# Side-chain changes in a minibinder for an Escherichia coli chaperonin

The target is a chaperonin from Escherichia coli, possibly a single domain of it: MKPTLYTATGECVTPGRELGKGGEGAVYDIEEFVESVAKIYHTSPPALKQDKLAFMAATADAQLLNYVAWPQATLHGGRGGKVIGFMMPQSFW

The starting design is a helical minibinder of 91 residues: MKIFEEEGEGNEEDEKEKKEELVEVIKLLIKKFLEIQKRLKIKDEKDRKIFEKFEREFDKLLRKLKKGEIDVEEFIELTKEAVIIVLAYML

A model of the two together, with the target as the first chain:
């Protein structure tokens, strides 16, 4: 079972069931947010990708989030830590 | 008083609304891709190539729709698939 993670604003994100796994990471459902999933990288992504994920999350649009798996928030092991994953909505097209 | 919707009218309006929603979502997505591209321009050639490929695929799908080579339902599904692929690559 994966440890509890945190958004940049301190919200708890506890990964639950593994939904899929790829070369870069795995996707889990989230105990606290049933309409979202978390992708957690096997190793922390490079700094440029961390910046990209943070930018995407900071500029997410509510209309876009209703339809695509866009990052809603970055995920961290602790306050001020590296980006180790992100959460995204389950798509409802 | 309870009102039942007509099958034919509801179906055409529903399809039109789905197309309009999709077009608006894609416009937002392209805008966001351009913003990301500007932020990462000098450091992420792979993302630039992925965005360009997505734009070409969407343009191709839109032309096929206008020519009648695919219908609105096919356009929606193929566009969704293209979006899923580009996001899987970026994330």
């Amino acid at each position: 079972m994966k440890p509890t993670l945190y958004t940049a604003t301190g919200e708890c994100v506890t990964p639950g069931r593994e939904l899929g796994k790829g070369g870069e990471g795995a996707v889990y459902d989230i105990e606290e947010f049933v309409e979202s999933v978390a992708k957690i990288y096997h190793t922390s992504p490079p700094a440029l990708k961390q910046d990209k994920l943070a930018f995407m999350a900071a500029t997410a649009d509510a209309q876009l989030l209703n339809y695509v798996a866009w990052p809603q928030a970055t995920l961290h092991g602790g306050r001020g830590g590296k980006v180790i994953g992100f959460m995204m909505p389950q798509s409802f097209w | 008083m309870k009102i039942f919707e007509e099958e034919g009218e509801g179906n055409e309006e529903d399809e039109k609304e789905k197309k309009e929603e999709l077009v608006e979502v894609i416009k937002l997505l392209i805008k966001k891709f351009l913003e990301i591209q500007k932020r990462l321009k000098i450091k992420d050639e792979k993302d630039r190539k992925i965005f360009e490929k997505f734009e070409r695929e969407f343009d191709k799908l839109l032309r096929k729709l206008k020519k009648g080579e695919i219908d609105v339902e096919e356009f929606i599904e193929l566009t969704k698939e293209a979006v899923i692929i580009v996001l899987a690559y970026m994330l």

The site spans a helical stretch of the target bearing K52, F55, M56, L64 and Y67, loop residues including V68, W70, P71, F92 and W93, and the strand residues K39, Y41 and F86. The binder meets it mainly with helices 1 and 3 and its C-terminal residue. All structures and binding changes described here are predictions, not measurements. Each variant is built on and compared with the current lead, initially the starting design.

## 1. L87→D

Binder L87, in helix 3, rests against target V68 and W70. Changing it to aspartate is predicted to diminish binding. D87 keeps no lasting contact, and the salt bridge from binder D47 to target K52 disappears. A short, charged side chain probably cannot replace leucine on this nonpolar surface.

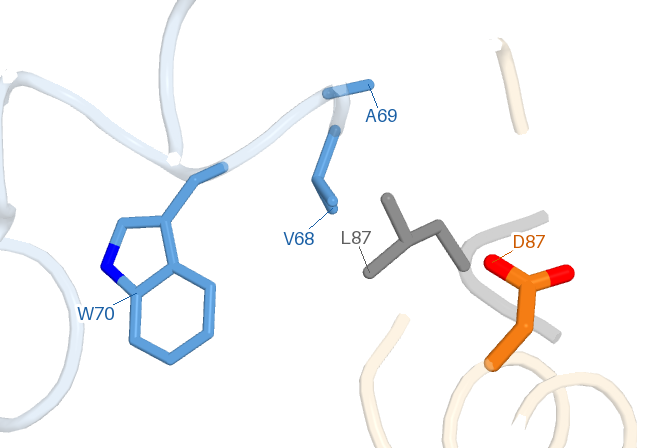
L87→D beside target V68, A69 and W70, with the old side chain gray, the new one orange and target residues blue. Dashes in these pictures mark polar contacts in a single prediction; the text counts only contacts that most of the models share.

## 2. K32→Y and K80→V

Binder K32, in helix 1, hydrogen-bonds to the backbone of target T59 and lies against W70, while binder K80, in helix 3, meets target W93. With tyrosine and valine in their places, predicted affinity is much lower. No reliable binding arrangement emerges, so contacts cannot show which change is responsible.

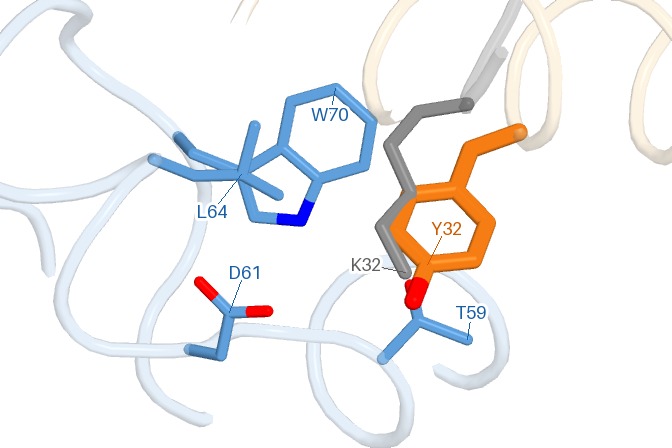
K32→Y with target T59, D61, L64 and W70.

## 3. K32→Y and R39→L

The same tyrosine is now paired with leucine at binder R39, a helix 1 residue that leans on target F55. The pair is computed to be unfavorable. Y32 contacts target T59, L64 and W70 but lacks the hydrogen bond, and L39 still meets F55. Losing that bond or the positive charges may be the cost. Since Y32 can be accommodated here, the larger drop in variant 2 probably involves K80→V.

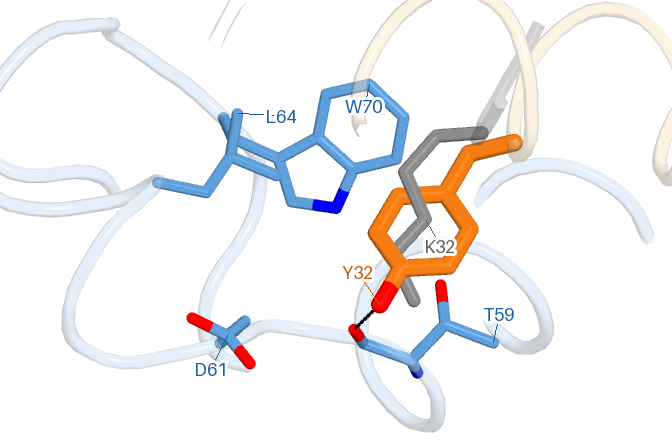
K32→Y near target T59, D61, L64 and W70.

## 4. E21→L and I36→W

In helix 1, binder E21 hydrogen-bonds to target Y67, and binder I36 sits among target K52, F55, M56 and W70. Substituting leucine and tryptophan is predicted to diminish binding. L21 only grazes Y67, and W36 retains just F55. The indole may be too bulky for the space, although the lost hydrogen bond could also contribute.

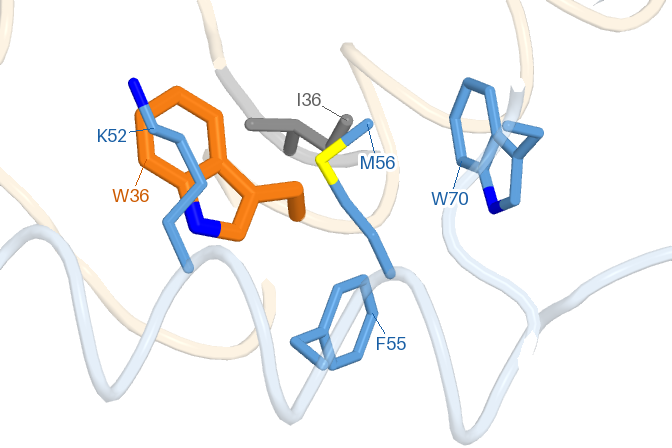
I36→W with target K52, F55, M56 and W70.

## 5. L91→F

The binder's last residue, L91, nestles against target M56, P71 and F86, and its backbone hydrogen-bonds to target K39, Y41 and K49. Phenylalanine here is computed to be strongly unfavorable. The complex no longer has a dependable modelled geometry. A rigid ring may overfill the pocket and pull the backbone away from its polar partners.

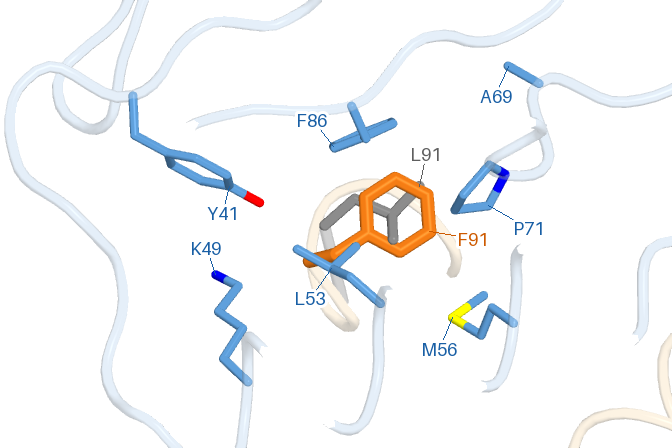
L91→F among target Y41, K49, L53, M56, A69, P71 and F86.

## 6. V25→A and L91→V

This variant shortens binder V25, which meets target Y67 from helix 1, and binder L91, in the pocket by target M56, P71 and F86. Predicted affinity is lower. A25 still reaches Y67, while V91 keeps the pocket contacts, adds target L53 and loses the hydrogen bond to K39. Less nonpolar surface is probably buried, but the effects of the two changes cannot be separated.

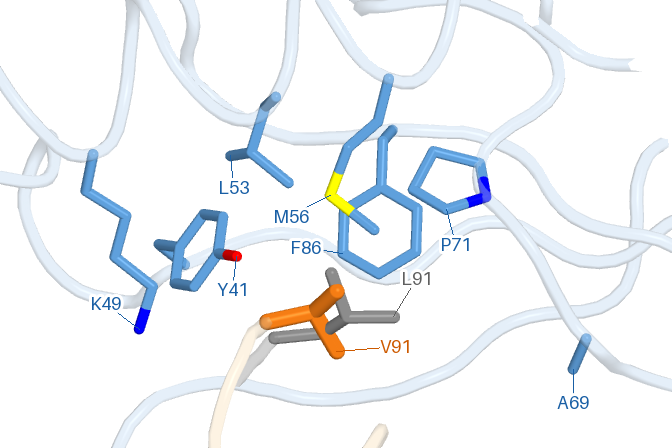
L91→V among target Y41, K49, L53, M56, A69, P71 and F86.

## 7. E21→D and L91→F

Binder E21, the hydrogen-bond partner of target Y67, becomes aspartate, and phenylalanine again replaces binder L91 in the terminal pocket. Together they are predicted to diminish binding sharply. The binder cannot be placed with confidence. Because L91→F does this alone, the result says little about D21.

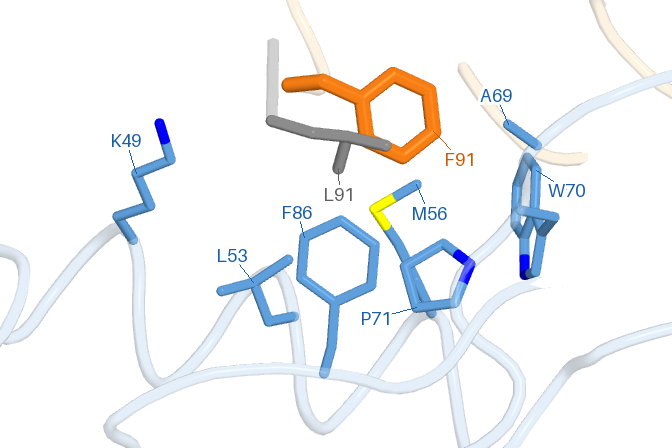
L91→F with target K49, L53, M56, A69, W70, P71 and F86.

## 8. M90→I

At the end of helix 3, binder M90 touches target M56 and makes a backbone hydrogen bond to target K52. Isoleucine in its place is predicted to boost binding greatly, and this variant becomes the current lead.

I90 preserves both interactions and also lies against K52. Elsewhere, binder L22, V25 and I26 gain contacts with target Y67, Q63 and W93, respectively, while binder I36 loses K52 and binder L87 loses V68. The branched, less flexible side chain may seat the C-terminus more firmly and settle the wider interface.

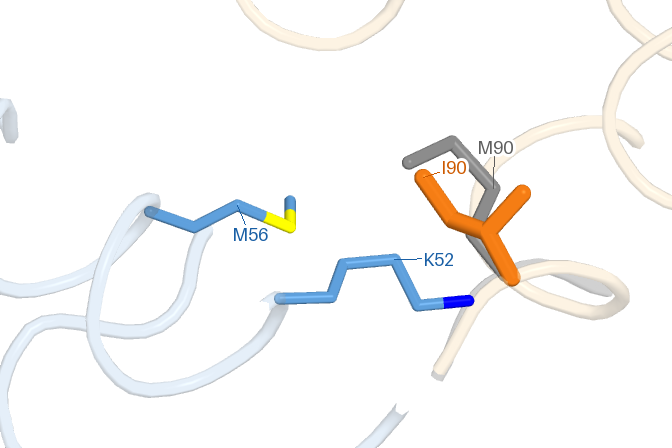
M90→I beside target K52 and M56.

## 9. V83→Y

In the current lead, binder V83 in helix 3 abuts target F92. With tyrosine there, predicted affinity is far lower. Y83 contacts target V68 and W93 instead, while binder L29 loses W93, binder I76 loses its backbone hydrogen bond to W93, and binder K80 loses F92. The large ring probably displaces the target's aromatic tail.

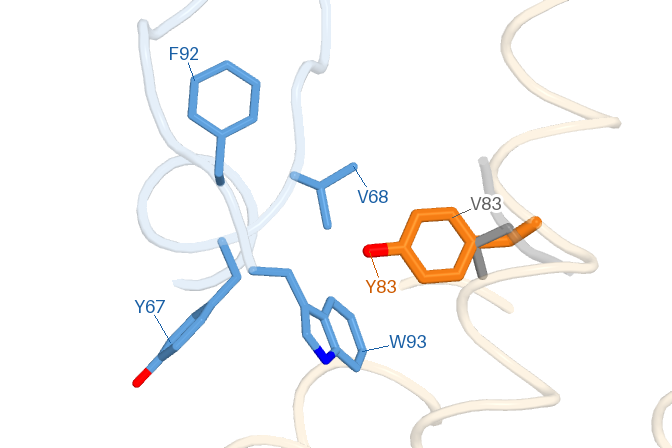
V83→Y with target Y67, V68, F92 and W93.

## 10. I36→E

Binder I36, now set against target F55, M56 and W70, is changed to glutamate. The change is computed to be highly unfavorable. No trustworthy bound structure results, plausibly because burying a carboxylate among nonpolar side chains carries a heavy desolvation cost.

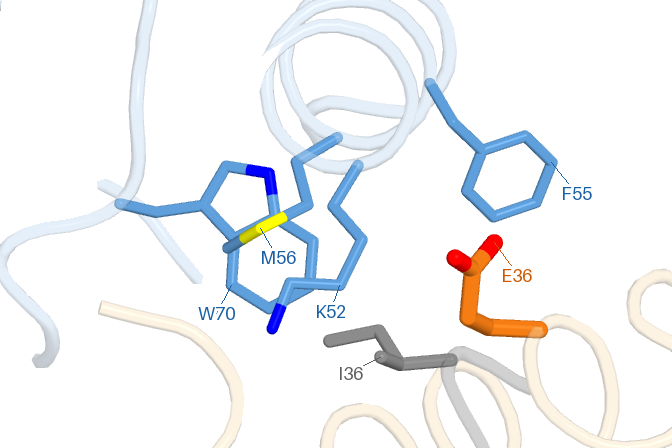
I36→E with target K52, F55, M56 and W70.

## 11. L40→Q

Glutamine replaces binder L40, which contacts target K52 from helix 1. Predicted affinity is about the same, and the current lead stays. Q40 only brushes target L48 and K52, and K52 gains contact with binder I36 while losing it with binder I90. This position appears peripheral enough to accept a polar residue of similar size.

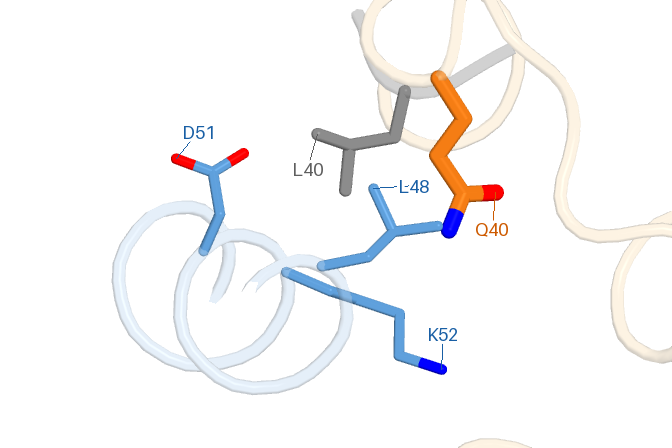
L40→Q near target L48, D51 and K52.

## 12. L28→V and E77→F

Binder L28, in helix 1, lies against target D61 and L64, whereas binder E77, in helix 3, scarcely reaches target W93. Valine and phenylalanine at these positions are predicted to diminish binding. V28 keeps only D61, F77 finds no consistent partner, and binder L87 loses target F92. Valine may be too short to cover L64, though neither change is tested alone.

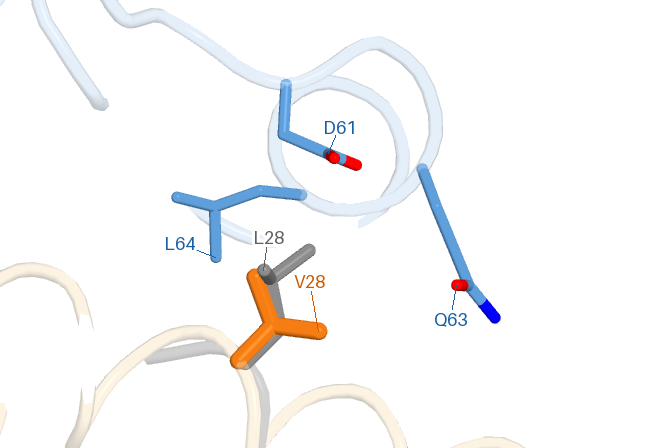
L28→V with target D61, Q63 and L64.

## 13. L40→Y

Binder L40, the neighbor of target K52, now becomes tyrosine. This is computed to be unfavorable. Y40 contacts target L48, D51, K52 and F55 and hydrogen-bonds to D51, including its backbone. However, binder I36 loses F55, binder L28 loses L64, and the salt bridge from binder D47 to K52 breaks. The ring seems to win its contacts at the expense of more useful ones.

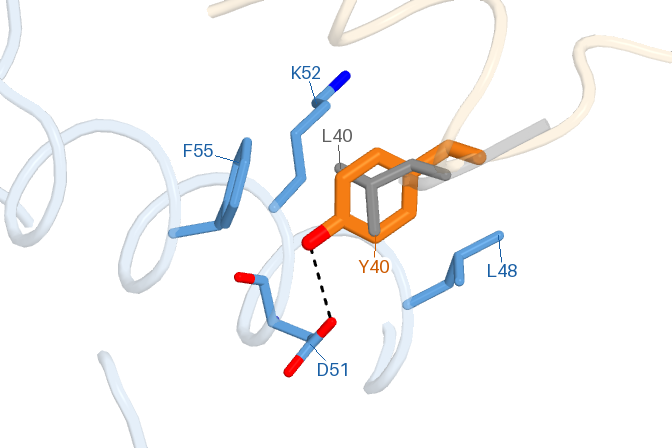
L40→Y with target L48, D51, K52 and F55.

## 14. E20→N and L29→V

Both changes fall in helix 1, where binder E20 has no regular target partner and binder L29 contacts target L64, W70 and W93. Predicted affinity is higher, and the current lead now carries N20 and V29 along with I90.

N20 remains away from the target, and V29 only skims target L64, V68 and W93. Binder K32 gains L64 and binder V83 gains W93, while binder L28 loses D61. A smaller residue at position 29 may let its neighbors settle closer, but the gain belongs to the pair.

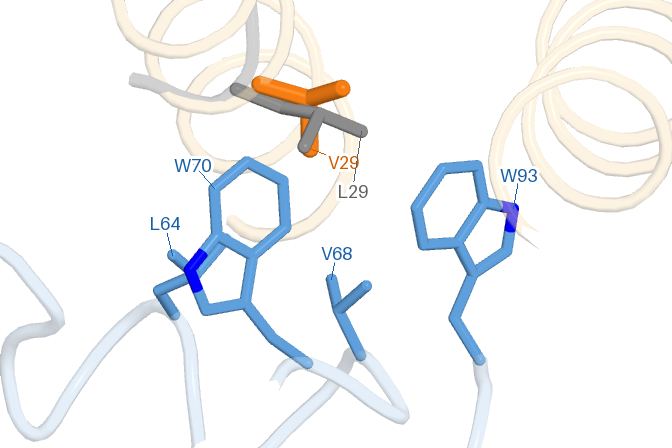
L29→V among target L64, V68, W70 and W93.

## 15. K18→R and E24→R

Arginine replaces two helix 1 residues: binder K18, which has no persistent target contact, and binder E24, which grazes target Q63. The pair is computed to be roughly neutral and is not kept. R18 and R24 make only glancing contact with target Y67 and Q63, respectively, consistent with positions on the rim. Some interactions lapse, including a salt bridge from binder R39 to target D51, and the contacts do not explain why this costs so little.

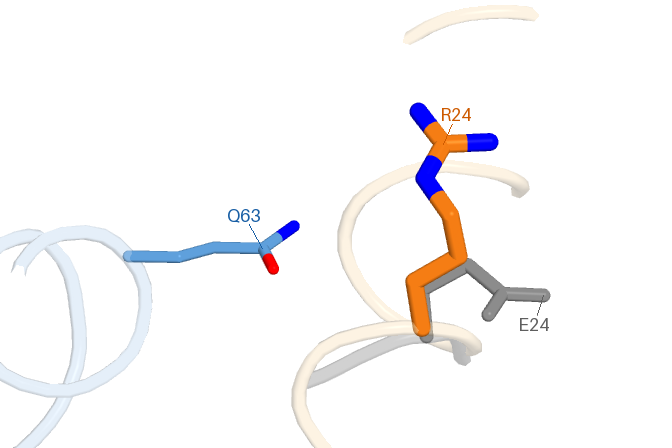
Binder E24→R beside target Q63.

## 16. I36→M

Methionine takes the place of binder I36 against target F55, M56 and W70. It is predicted to diminish binding substantially. M36 touches K52 and F55 but misses M56 and W70. Further away, binder L22 loses target Y67, and binder V25 and I26 lose target W93. Together with the tryptophan and glutamate variants, this suggests that the position needs isoleucine's compact shape as well as its nonpolar character.

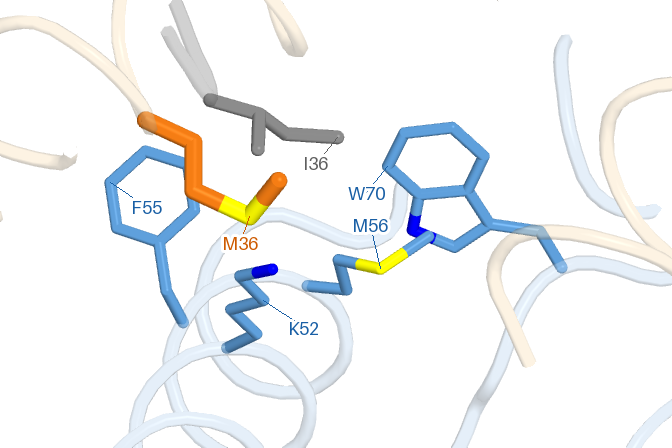
I36→M with target K52, F55, M56 and W70.

## 17. L91→T

Binder L91, held against target M56, P71 and F86 with backbone hydrogen bonds to K39, Y41 and K49, becomes threonine. Predicted affinity is essentially unchanged, and the current lead stands. Like valine earlier, T91 keeps the pocket contacts, adds target L53 and gives up the K39 bond. The pocket thus seems to accept smaller residues. That hints at V25→A as the cost in variant 6, although the lead differed then.

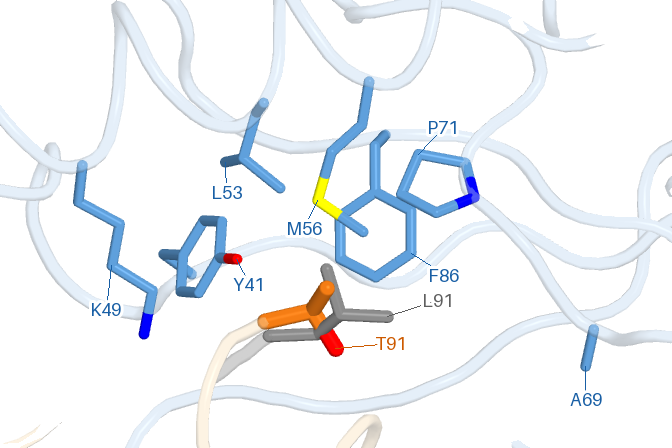
L91→T among target Y41, K49, L53, M56, A69, P71 and F86.

## 18. E9→N

Binder E9, early in helix 1, makes no sustained contact with the target. Asparagine there is predicted to leave binding about the same and is not adopted. N9 is likewise out of reach, which probably explains the lack of effect.

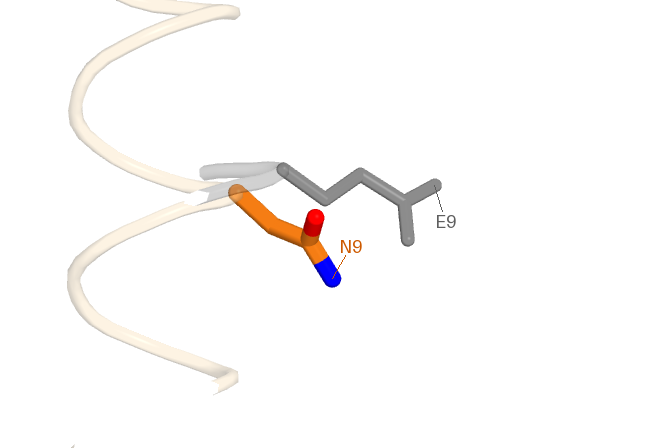
E9→N, with no target residue near enough to be drawn.

## The final design

The best design overall is variant 14, which carries E20→N, L29→V and M90→I. Its predicted affinity is far higher than that of the starting design, and its interface is modelled with confidence.

Final sequence: MKIFEEEGEGNEEDEKEKKNELVEVIKLVIKKFLEIQKRLKIKDEKDRKIFEKFEREFDKLLRKLKKGEIDVEEFIELTKEAVIIVLAYIL

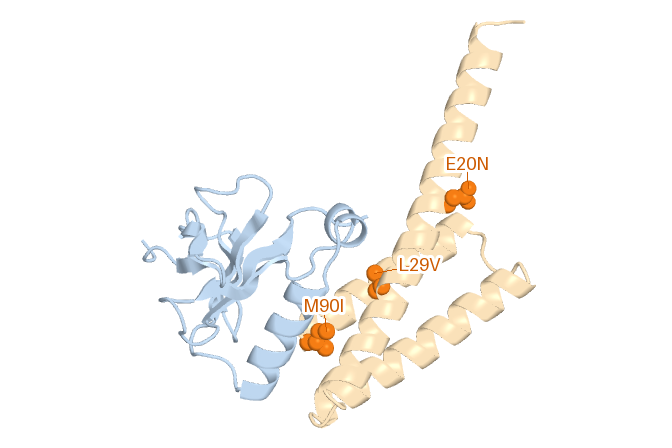
The final complex, with the target pale blue, the binder pale orange and side chains that differ from the start as orange spheres.

## What the predictions favor

The predictions favor compact, branched nonpolar side chains at the center of the interface. Binder I36 fits target F55, M56 and W70, and binder I90 suits target K52 and M56 much better than methionine does. Binder V83 and L87 cover the aromatic surface formed by target W70, F92 and W93. Binder position 91 anchors the chain end through backbone hydrogen bonds and accepts leucine or threonine.

Evidence for other positions comes from paired changes. It supports keeping binder E21 and V25 at target Y67, binder L28 and K32 at target L64 and the T59 backbone, and binder K80 at the target's aromatic tail. Binder V29 is favored in combination with N20. Binder positions 9, 18 and 24 appear permissive, and position 40 tolerates glutamine.

The changes to avoid are acidic residues at binder positions 36 and 87, methionine at 36, and aromatic rings at 40, 83, 91 and probably 36. Added contacts at one position do not ensure higher predicted affinity when they disturb the neighboring fit.